Reading an antibody interface with an anti-sigma factor antagonist

The starting design is an antibody Fv modelled against the strands and a neighbouring helix of an anti-sigma factor antagonist from Actinomycetes. Every structure and binding effect here is computed, not measured.

Target: MGLWVGSEVFNGWRVVAVVGELDFDTVPMLATRLEEDVTGGWAVLDLGGVTFMTSAGLALLLEWHRRLAEKGGALRIAAPQAQVLRLFALADVVHVLDVRGTTQEACG

Starting design: VH: QVQLQESGPGLVKPSETLSLTCTVSGFSVSDPDLHWVRQAPGKGLEWLGVITPYGSTYYNTPFTSRLTISVDTSKNQFSLKLSSVTAADTAVYYCARQATAYFDHWGQGTLVTVSS VL: EIVLTQSPDFQSVTPKEKVTITCRASQSIGVSLHWYQQKPDQSPKLLIKHGDELQSGIPSRFSGSGSGTDFTLTINSLEAEDAATYYCQQQADEPFTFGQGTKLEIK

Structure prediction before any mutation:
Amino acid sequence: MGLWVGSEVFNGWRVVAVVGELDFDTVPMLATRLEEDVTGGWAVLDLGGVTFMTSAGLALLLEWHRRLAEKGGALRIAAPQAQVLRLFALADVVHVLDVRGTTQEACG
Amino acid sequence: QVQLQESGPGLVKPSETLSLTCTVSGFSVSDPDLHWVRQAPGKGLEWLGVITPYGSTYYNTPFTSRLTISVDTSKNQFSLKLSSVTAADTAVYYCARQATAYFDHWGQGTLVTVSS
Amino acid sequence: EIVLTQSPDFQSVTPKEKVTITCRASQSIGVSLHWYQQKPDQSPKLLIKHGDELQSGIPSRFSGSGSGTDFTLTINSLEAEDAATYYCQQQADEPFTFGQGTKLEIK
């Protein structure tokens, strides 16, 4: 029931990888790593390891989408699992979040 | 051509501090999470700790009081210090680079023997 | 702490045979399990990531499967060069842990 967050740079993008469950109790860890590691305007959030996400997780994604767009950059979402994609669809944010199938595609 | 290379003394006396440096090329030490892992002779792999691009460190529980991981961005290096060593700390020490959620590149490893 | 238990600890194998190595996690880790190969006097080398994704440059005779608690590494047609120790590793929760290893030797 934990969350782990890792970070790297690939092709000029800050890639932040998330493993575990994103909910009210764990979102603060991701928020802290994003504040620490995403210093530029171009970030990819790799959700390939995210097995469960609540509206708290989605709210954080939307906040960072807006923040990076305001800086003239972008947030892209890589490799969300089917259950996370269904959350995006239910929340009607598929047209807002820039979702890519793989991290390589997201950094292209 | 991503490369990591460990360096440091191969012999350390008990109670002293083991000090190793990992020199990297093909990427900046400030880009990814960077790890130290060790392997005692004839034994398996043991994760020691990680340093993040921000400089935050996380250590495996047995080592929290003895382990320091640090980075020198000007030399493109990161380092390990393990204090108060005993014979149980004799091992091959590896530095490793994290890609997303796994270790995609490892150094060659360096044997450190703790002996009087 | 998440314990990874591999089976078998050791196996003597004949070239061209199919070899299966298992890794069981003490709690669910989703797909956050990775496989490494370590030949004598060498550093570990990544084979499989996220349970079933073959790392670039690794021969297709290697494959992985599983999620949750039960994972399998398969070598479909063993080559002599595959003699090595194999480790599973989880990176779902700190501390990150490795299985105890499975040593493969050629008969």

The prefixes H: and L: mark the antibody's heavy and light chains, and residues without a prefix belong to the target. Numbering runs sequentially along each chain.

In CDR-H1, H:Asp31 and H:Pro32 lie against Val9 and Glu8, while H:Asp33 pairs its backbone with that of Ser7 and forms a salt bridge with Arg33. In CDR-H2, H:Thr52 and H:Tyr54 meet the helical Arg33 and Glu36, and H:Pro53 touches Ser7 and Arg14. In CDR-H3, H:Thr100 contacts Glu8 and Ala17. Around Trp4 gather H:Gln98 and, from CDR-L3, L:Glu94 and L:Phe96.

Each mutant is built from the best design so far, the incumbent, and compared with it.

Does L:E94Y make a stronger binder, a weaker binder, or no change? Prediction: a stronger binder. The glutamate only rests against Trp4, whereas tyrosine both packs there and forms a hydrogen bond. Its neighbour L:Asp93 also gains contact with Met1. An aromatic ring probably suits the tryptophan better than a charged group does. This mutant becomes the incumbent.

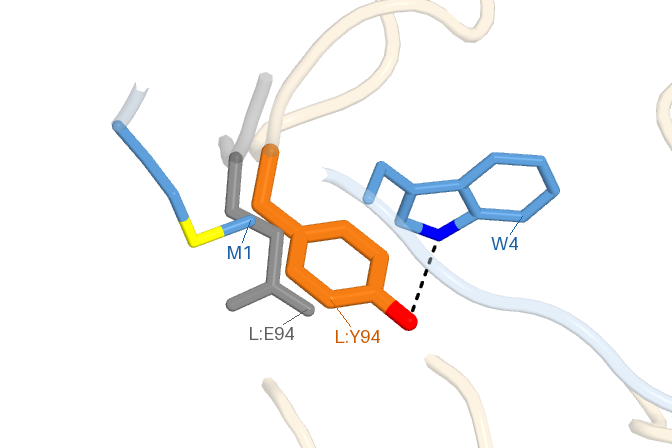
L:E94Y is shown with the old side chain in gray, the new one in orange, and the target's Met1 and Trp4 in blue. Dashes in these pictures mark polar contacts in a single prediction; the text follows the consensus of the predictions, so the two can differ.

Does binding survive H:T100H intact? Prediction: no, it weakens greatly. In the incumbent, this threonine makes a backbone hydrogen bond to Glu8 and touches Thr103. With histidine, no reliable binding arrangement emerges, perhaps because the ring is too large for the space. Threonine stays.

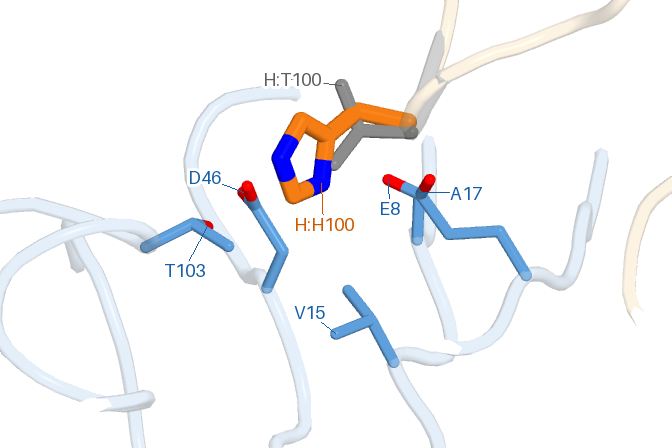
H:T100H is laid onto the earlier pose, near Glu8, Ala17 and Thr103.

Would you expect H:D104G to hold the target more firmly than the incumbent does? Prediction: no, about as firmly. Neither residue at this CDR-H3 position keeps a steady contact with the target. H:Arg97 gains a salt bridge with Glu8, but this brings no clear overall benefit, and the mutation is not kept.

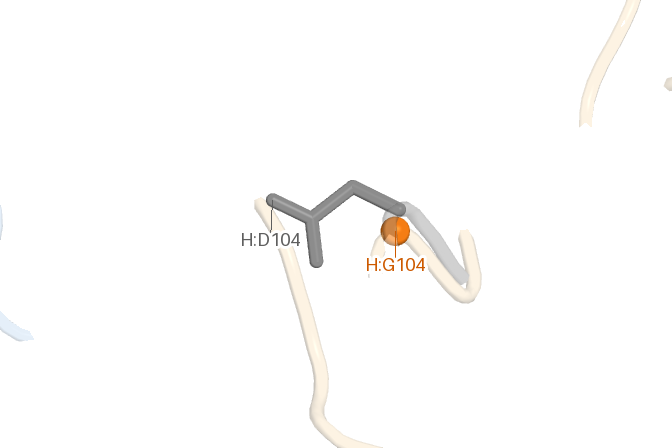
H:D104G is shown with no target residue close enough to draw.

Where does H:D31I belong: stronger binder, weaker binder, or no change? Prediction: a much weaker binder. The aspartate lies against Val9 and makes a backbone hydrogen bond to Arg14, while the mutant cannot be placed with confidence. A branched, nonpolar side chain may suit the arginine's surroundings poorly or shift the loop. The incumbent stands.

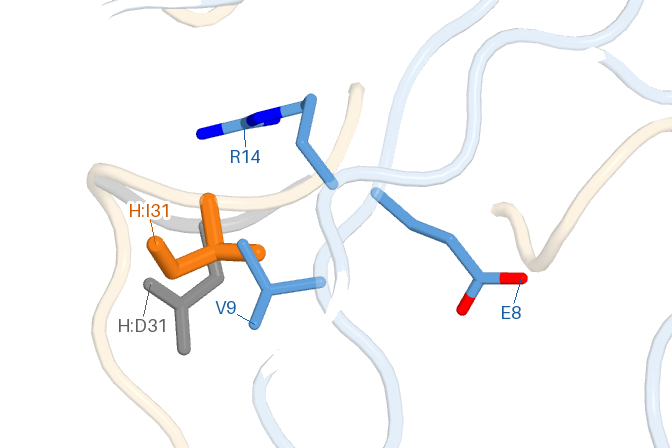
H:D31I is overlaid on the earlier pose beside Glu8, Val9 and Arg14.

Does binding come through L:D93Y intact? Prediction: no, it weakens. Tyrosine touches Met1 just as aspartate does, and nearby L:Gln91 gains contact with Trp4. These contacts do not explain the decline. CDR-L3 keeps its aspartate.

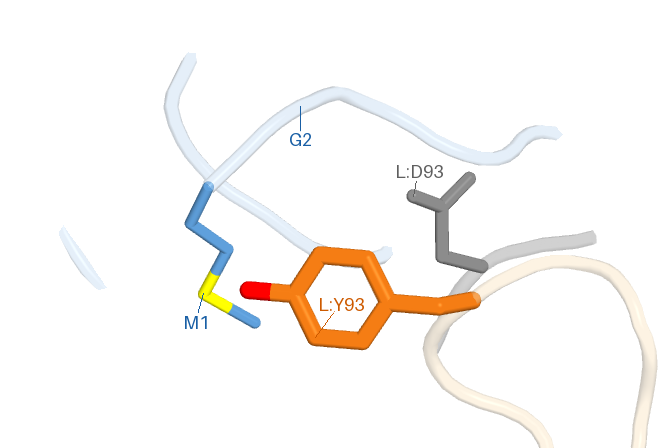
L:D93Y appears beside Met1 and Gly2.

Do you think H:D33F leaves the target more firmly bound? Prediction: no, far less firmly. The aspartate touches Gly6, pairs with the Ser7 backbone and forms the salt bridge to Arg33. Phenylalanine adds bulk and removes the charge, either of which might explain why the mutant finds no dependable fit. It is dropped.

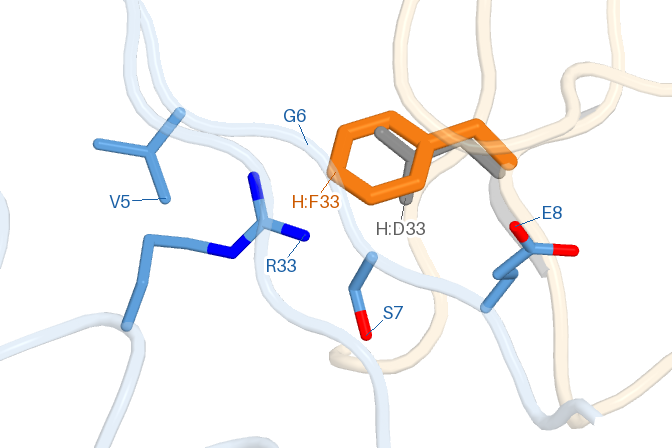
H:D33F is placed on the earlier pose near Gly6, Ser7 and Arg33.

How would you sort H:D33N: stronger, weaker, or unchanged? Prediction: much weaker. Asparagine is close to aspartate in shape and could offer the same backbone pairing, yet the complex again becomes uncertain. Together, the two substitutions suggest that the negative charge facing Arg33 is what matters. Aspartate remains.

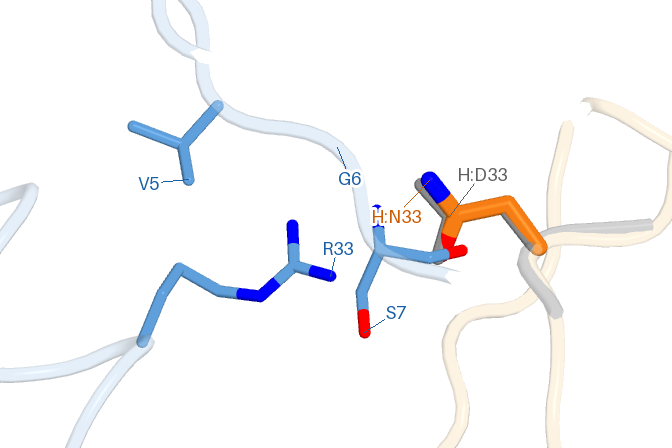
H:D33N is laid onto the earlier pose with Val5, Gly6, Ser7 and Arg33.

Is binding preserved with H:Y54I? Prediction: no, it weakens sharply. The tyrosine lies against Glu36, and with isoleucine the antibody has no well-defined placement. The shorter, branched side chain probably cannot reproduce the ring's broad contact with the helix. The mutation is set aside.

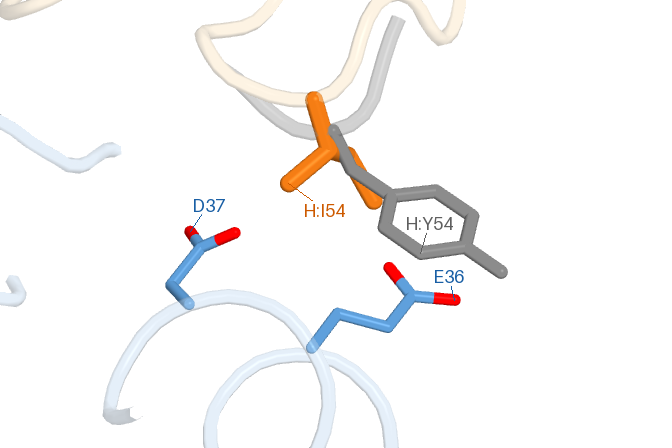
H:Y54I is shown next to Glu36 and Asp37.

In your view, does L:S32K tighten the incumbent's hold? Prediction: no, it loosens it greatly. This CDR-L1 serine only grazes Val19, but the lysine mutant yields no trustworthy complex. A long, charged side chain may be hard to accommodate beside the nonpolar valine, so light contact need not mean spare room. Serine stays.

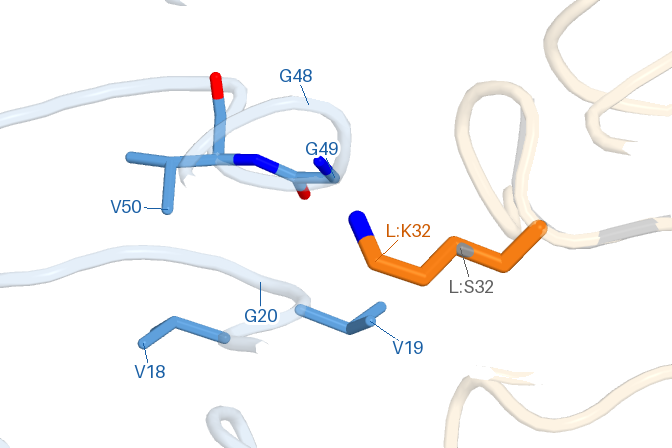
L:S32K is overlaid on the earlier pose near Val19, Gly48 and Gly49.

Is H:P32Y a stronger binder, a weaker binder, or no different? Prediction: a much weaker binder. Proline rests on Glu8, and its replacement leaves the binding geometry unresolved. Its rigid ring may position the hydrogen-bonding residues on either side, or tyrosine may simply be too big. The incumbent is unchanged.

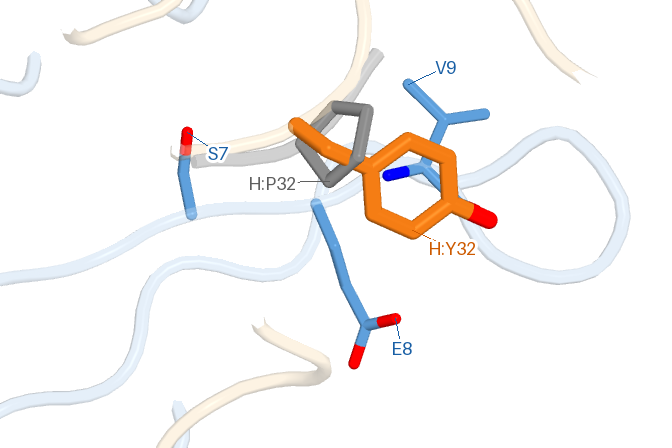
H:P32Y appears with Ser7, Glu8 and Val9.

Does binding withstand H:Y54R? Prediction: no, it weakens severely. Arginine might seem a natural partner for Glu36, yet no convincing arrangement replaces the tyrosine's packing. Since both isoleucine and arginine fare poorly, the aromatic shape appears important here. Tyrosine is retained.

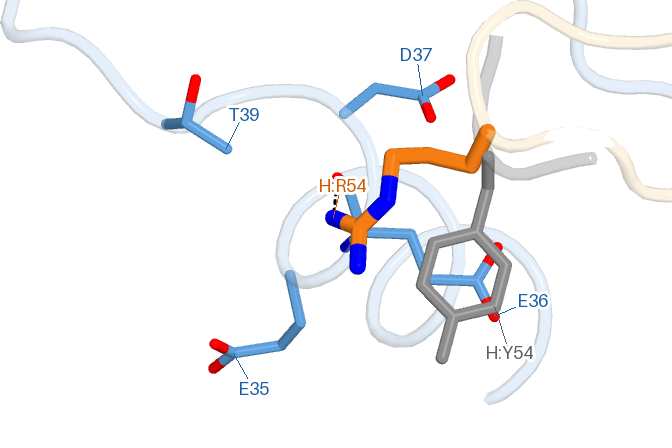
H:Y54R is shown near Glu35, Glu36 and Asp37.

Would you judge the target more firmly bound after L:F96Y? Prediction: no, far less firmly. Phenylalanine sits against Trp4, and adding just a hydroxyl leaves the antibody without a reliable placement. That group may be crowded, or buried without a hydrogen-bond partner. The mutation is not carried forward.

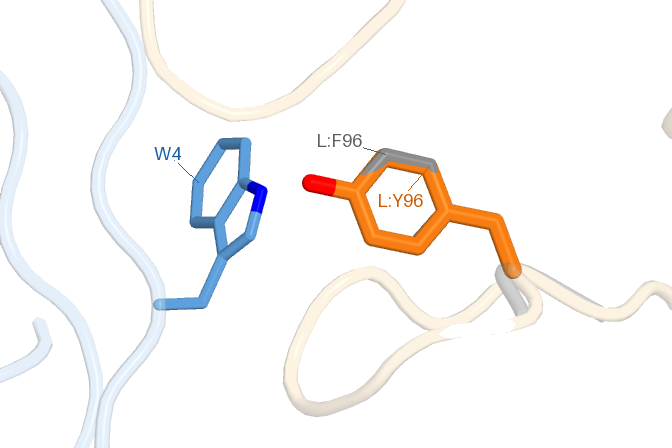
L:F96Y is placed on the earlier pose beside Trp4.

Which bin takes H:T100L: stronger, weaker, or no change? Prediction: much weaker. Threonine contacts Glu8 and Thr103, whereas the leucine mutant has no credible bound structure. Leucine and histidine differ chemically but are both larger than threonine, which points to limited space. The incumbent holds.

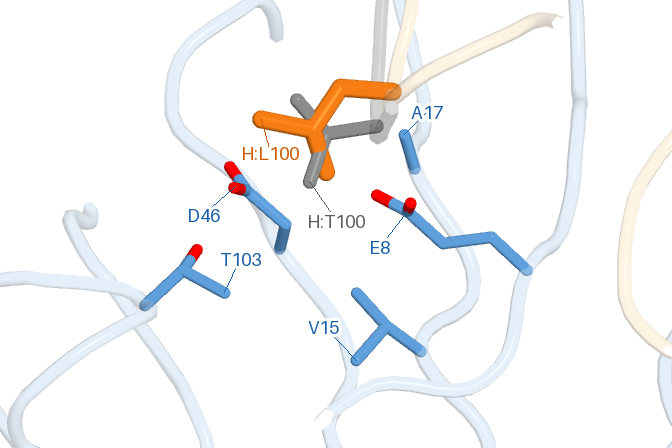
H:T100L appears among Glu8, Val15, Ala17, Asp46 and Thr103.

Does binding remain intact with H:A101E? Prediction: no, it weakens greatly. This CDR-H3 alanine touches Trp4, and with glutamate the bound arrangement is uncertain. A negative charge may be unwelcome on this part of the target. The mutation is discarded.

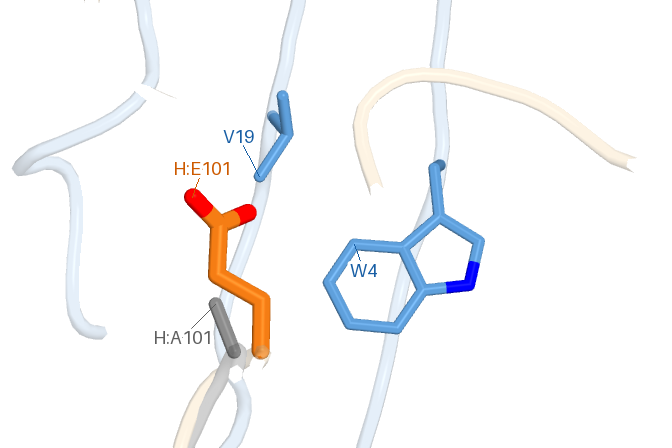
H:A101E is laid onto the earlier pose near Trp4 and Val19.

What is your guess for H:A101R: is the target held more firmly than by the incumbent? Prediction: yes, more firmly. Arginine keeps the Trp4 contact, extends across Ala17, Val19, Gly48 and Gly49, and forms a salt bridge with Asp46. Elsewhere, L:Asp93 loses its contact with Met1. The long side chain seems to cover nonpolar surface while delivering a positive charge to Asp46, which could also explain why glutamate fares badly. This mutant, still carrying L:E94Y, becomes the incumbent.

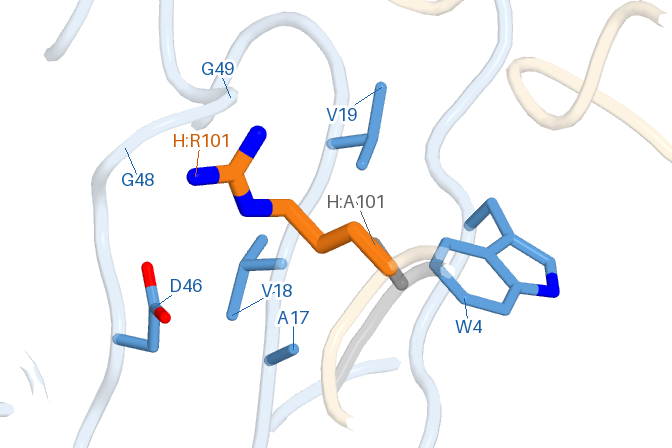
H:A101R is shown with Trp4, Ala17, Val19, Asp46, Gly48 and Gly49.

Does H:T100A count as stronger, weaker, or unchanged? Prediction: weaker. The backbone hydrogen bond to Glu8 persists, H:Asp33 gains contact with Gly6, and L:Gln91 with Trp4, so the contacts do not account for the loss. Threonine may fill a small space that alanine underfills and that histidine and leucine overfill. It stays in place.

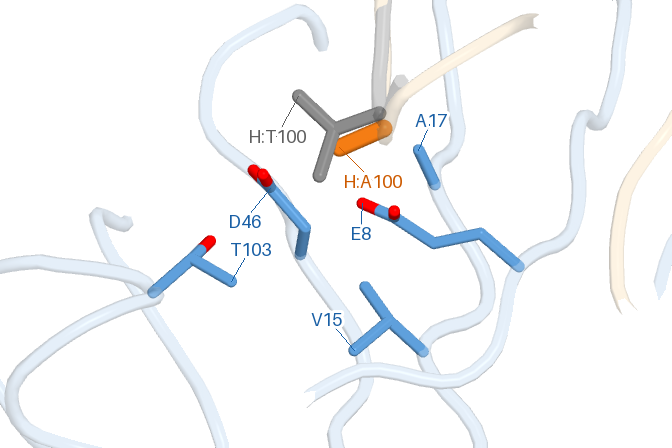
H:T100A appears near Glu8, Ala17 and Asp46.

Does binding survive H:A99G intact? Prediction: yes, and it improves. Alanine and glycine both only brush Glu8, but neighbouring H:Thr100 gains a further hydrogen bond to Glu8 and packs against Asp46. Glycine may let CDR-H3 settle more favorably. The gain comes even though H:Arg101 loses contact with Gly49 and H:Asp104 now sits near the like-charged Glu8. The mutation is kept.

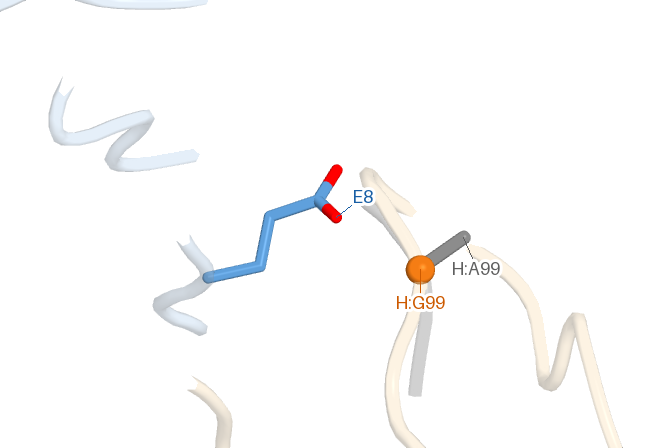
H:A99G is shown beside Glu8.

The best design overall combines L:E94Y, H:A101R and H:A99G. It has a confidently modelled interface and is predicted to bind far better than the starting design.

Final design: VH: QVQLQESGPGLVKPSETLSLTCTVSGFSVSDPDLHWVRQAPGKGLEWLGVITPYGSTYYNTPFTSRLTISVDTSKNQFSLKLSSVTAADTAVYYCARQGTRYFDHWGQGTLVTVSS VL: EIVLTQSPDFQSVTPKEKVTITCRASQSIGVSLHWYQQKPDQSPKLLIKHGDELQSGIPSRFSGSGSGTDFTLTINSLEAEDAATYYCQQQADYPFTFGQGTKLEIK

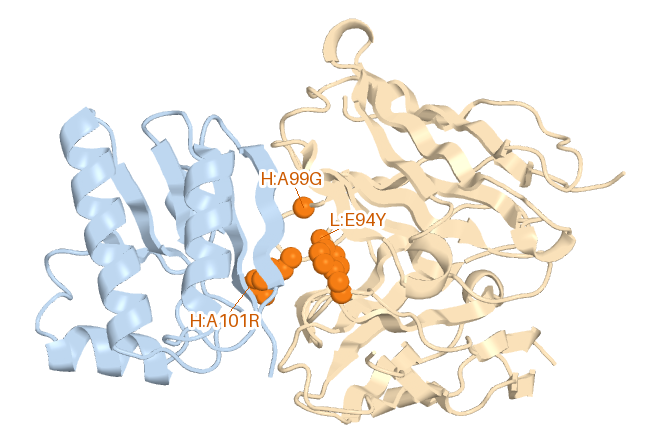
The whole final complex shows the target in pale blue and the binder in pale orange, with side chains that differ from the start as orange spheres.

For this target, the predictions favor two charge pairs: a negative H:Asp33 facing Arg33, and a long, positive H:Arg101 reaching across Ala17 and Val19 to Asp46. They also favor particular aromatics, with L:Tyr94 and L:Phe96 against Trp4 and H:Tyr54 against Glu36. Along the strand from Ser7 to Val9, they favor keeping H:Asp31, H:Pro32 and the small, polar H:Thr100, with H:Gly99 beside it.

The predictions argue against removing the charge at H:33, putting an acid at H:101, or giving up the ring at H:54. They also disfavor enlarging or trimming H:Thr100, isoleucine at H:31, lysine at L:32, and tyrosine at H:32, L:93 or L:96. Around Trp4 especially, the preferred side chain depends on the exact position: tyrosine at L:94, but phenylalanine at L:96.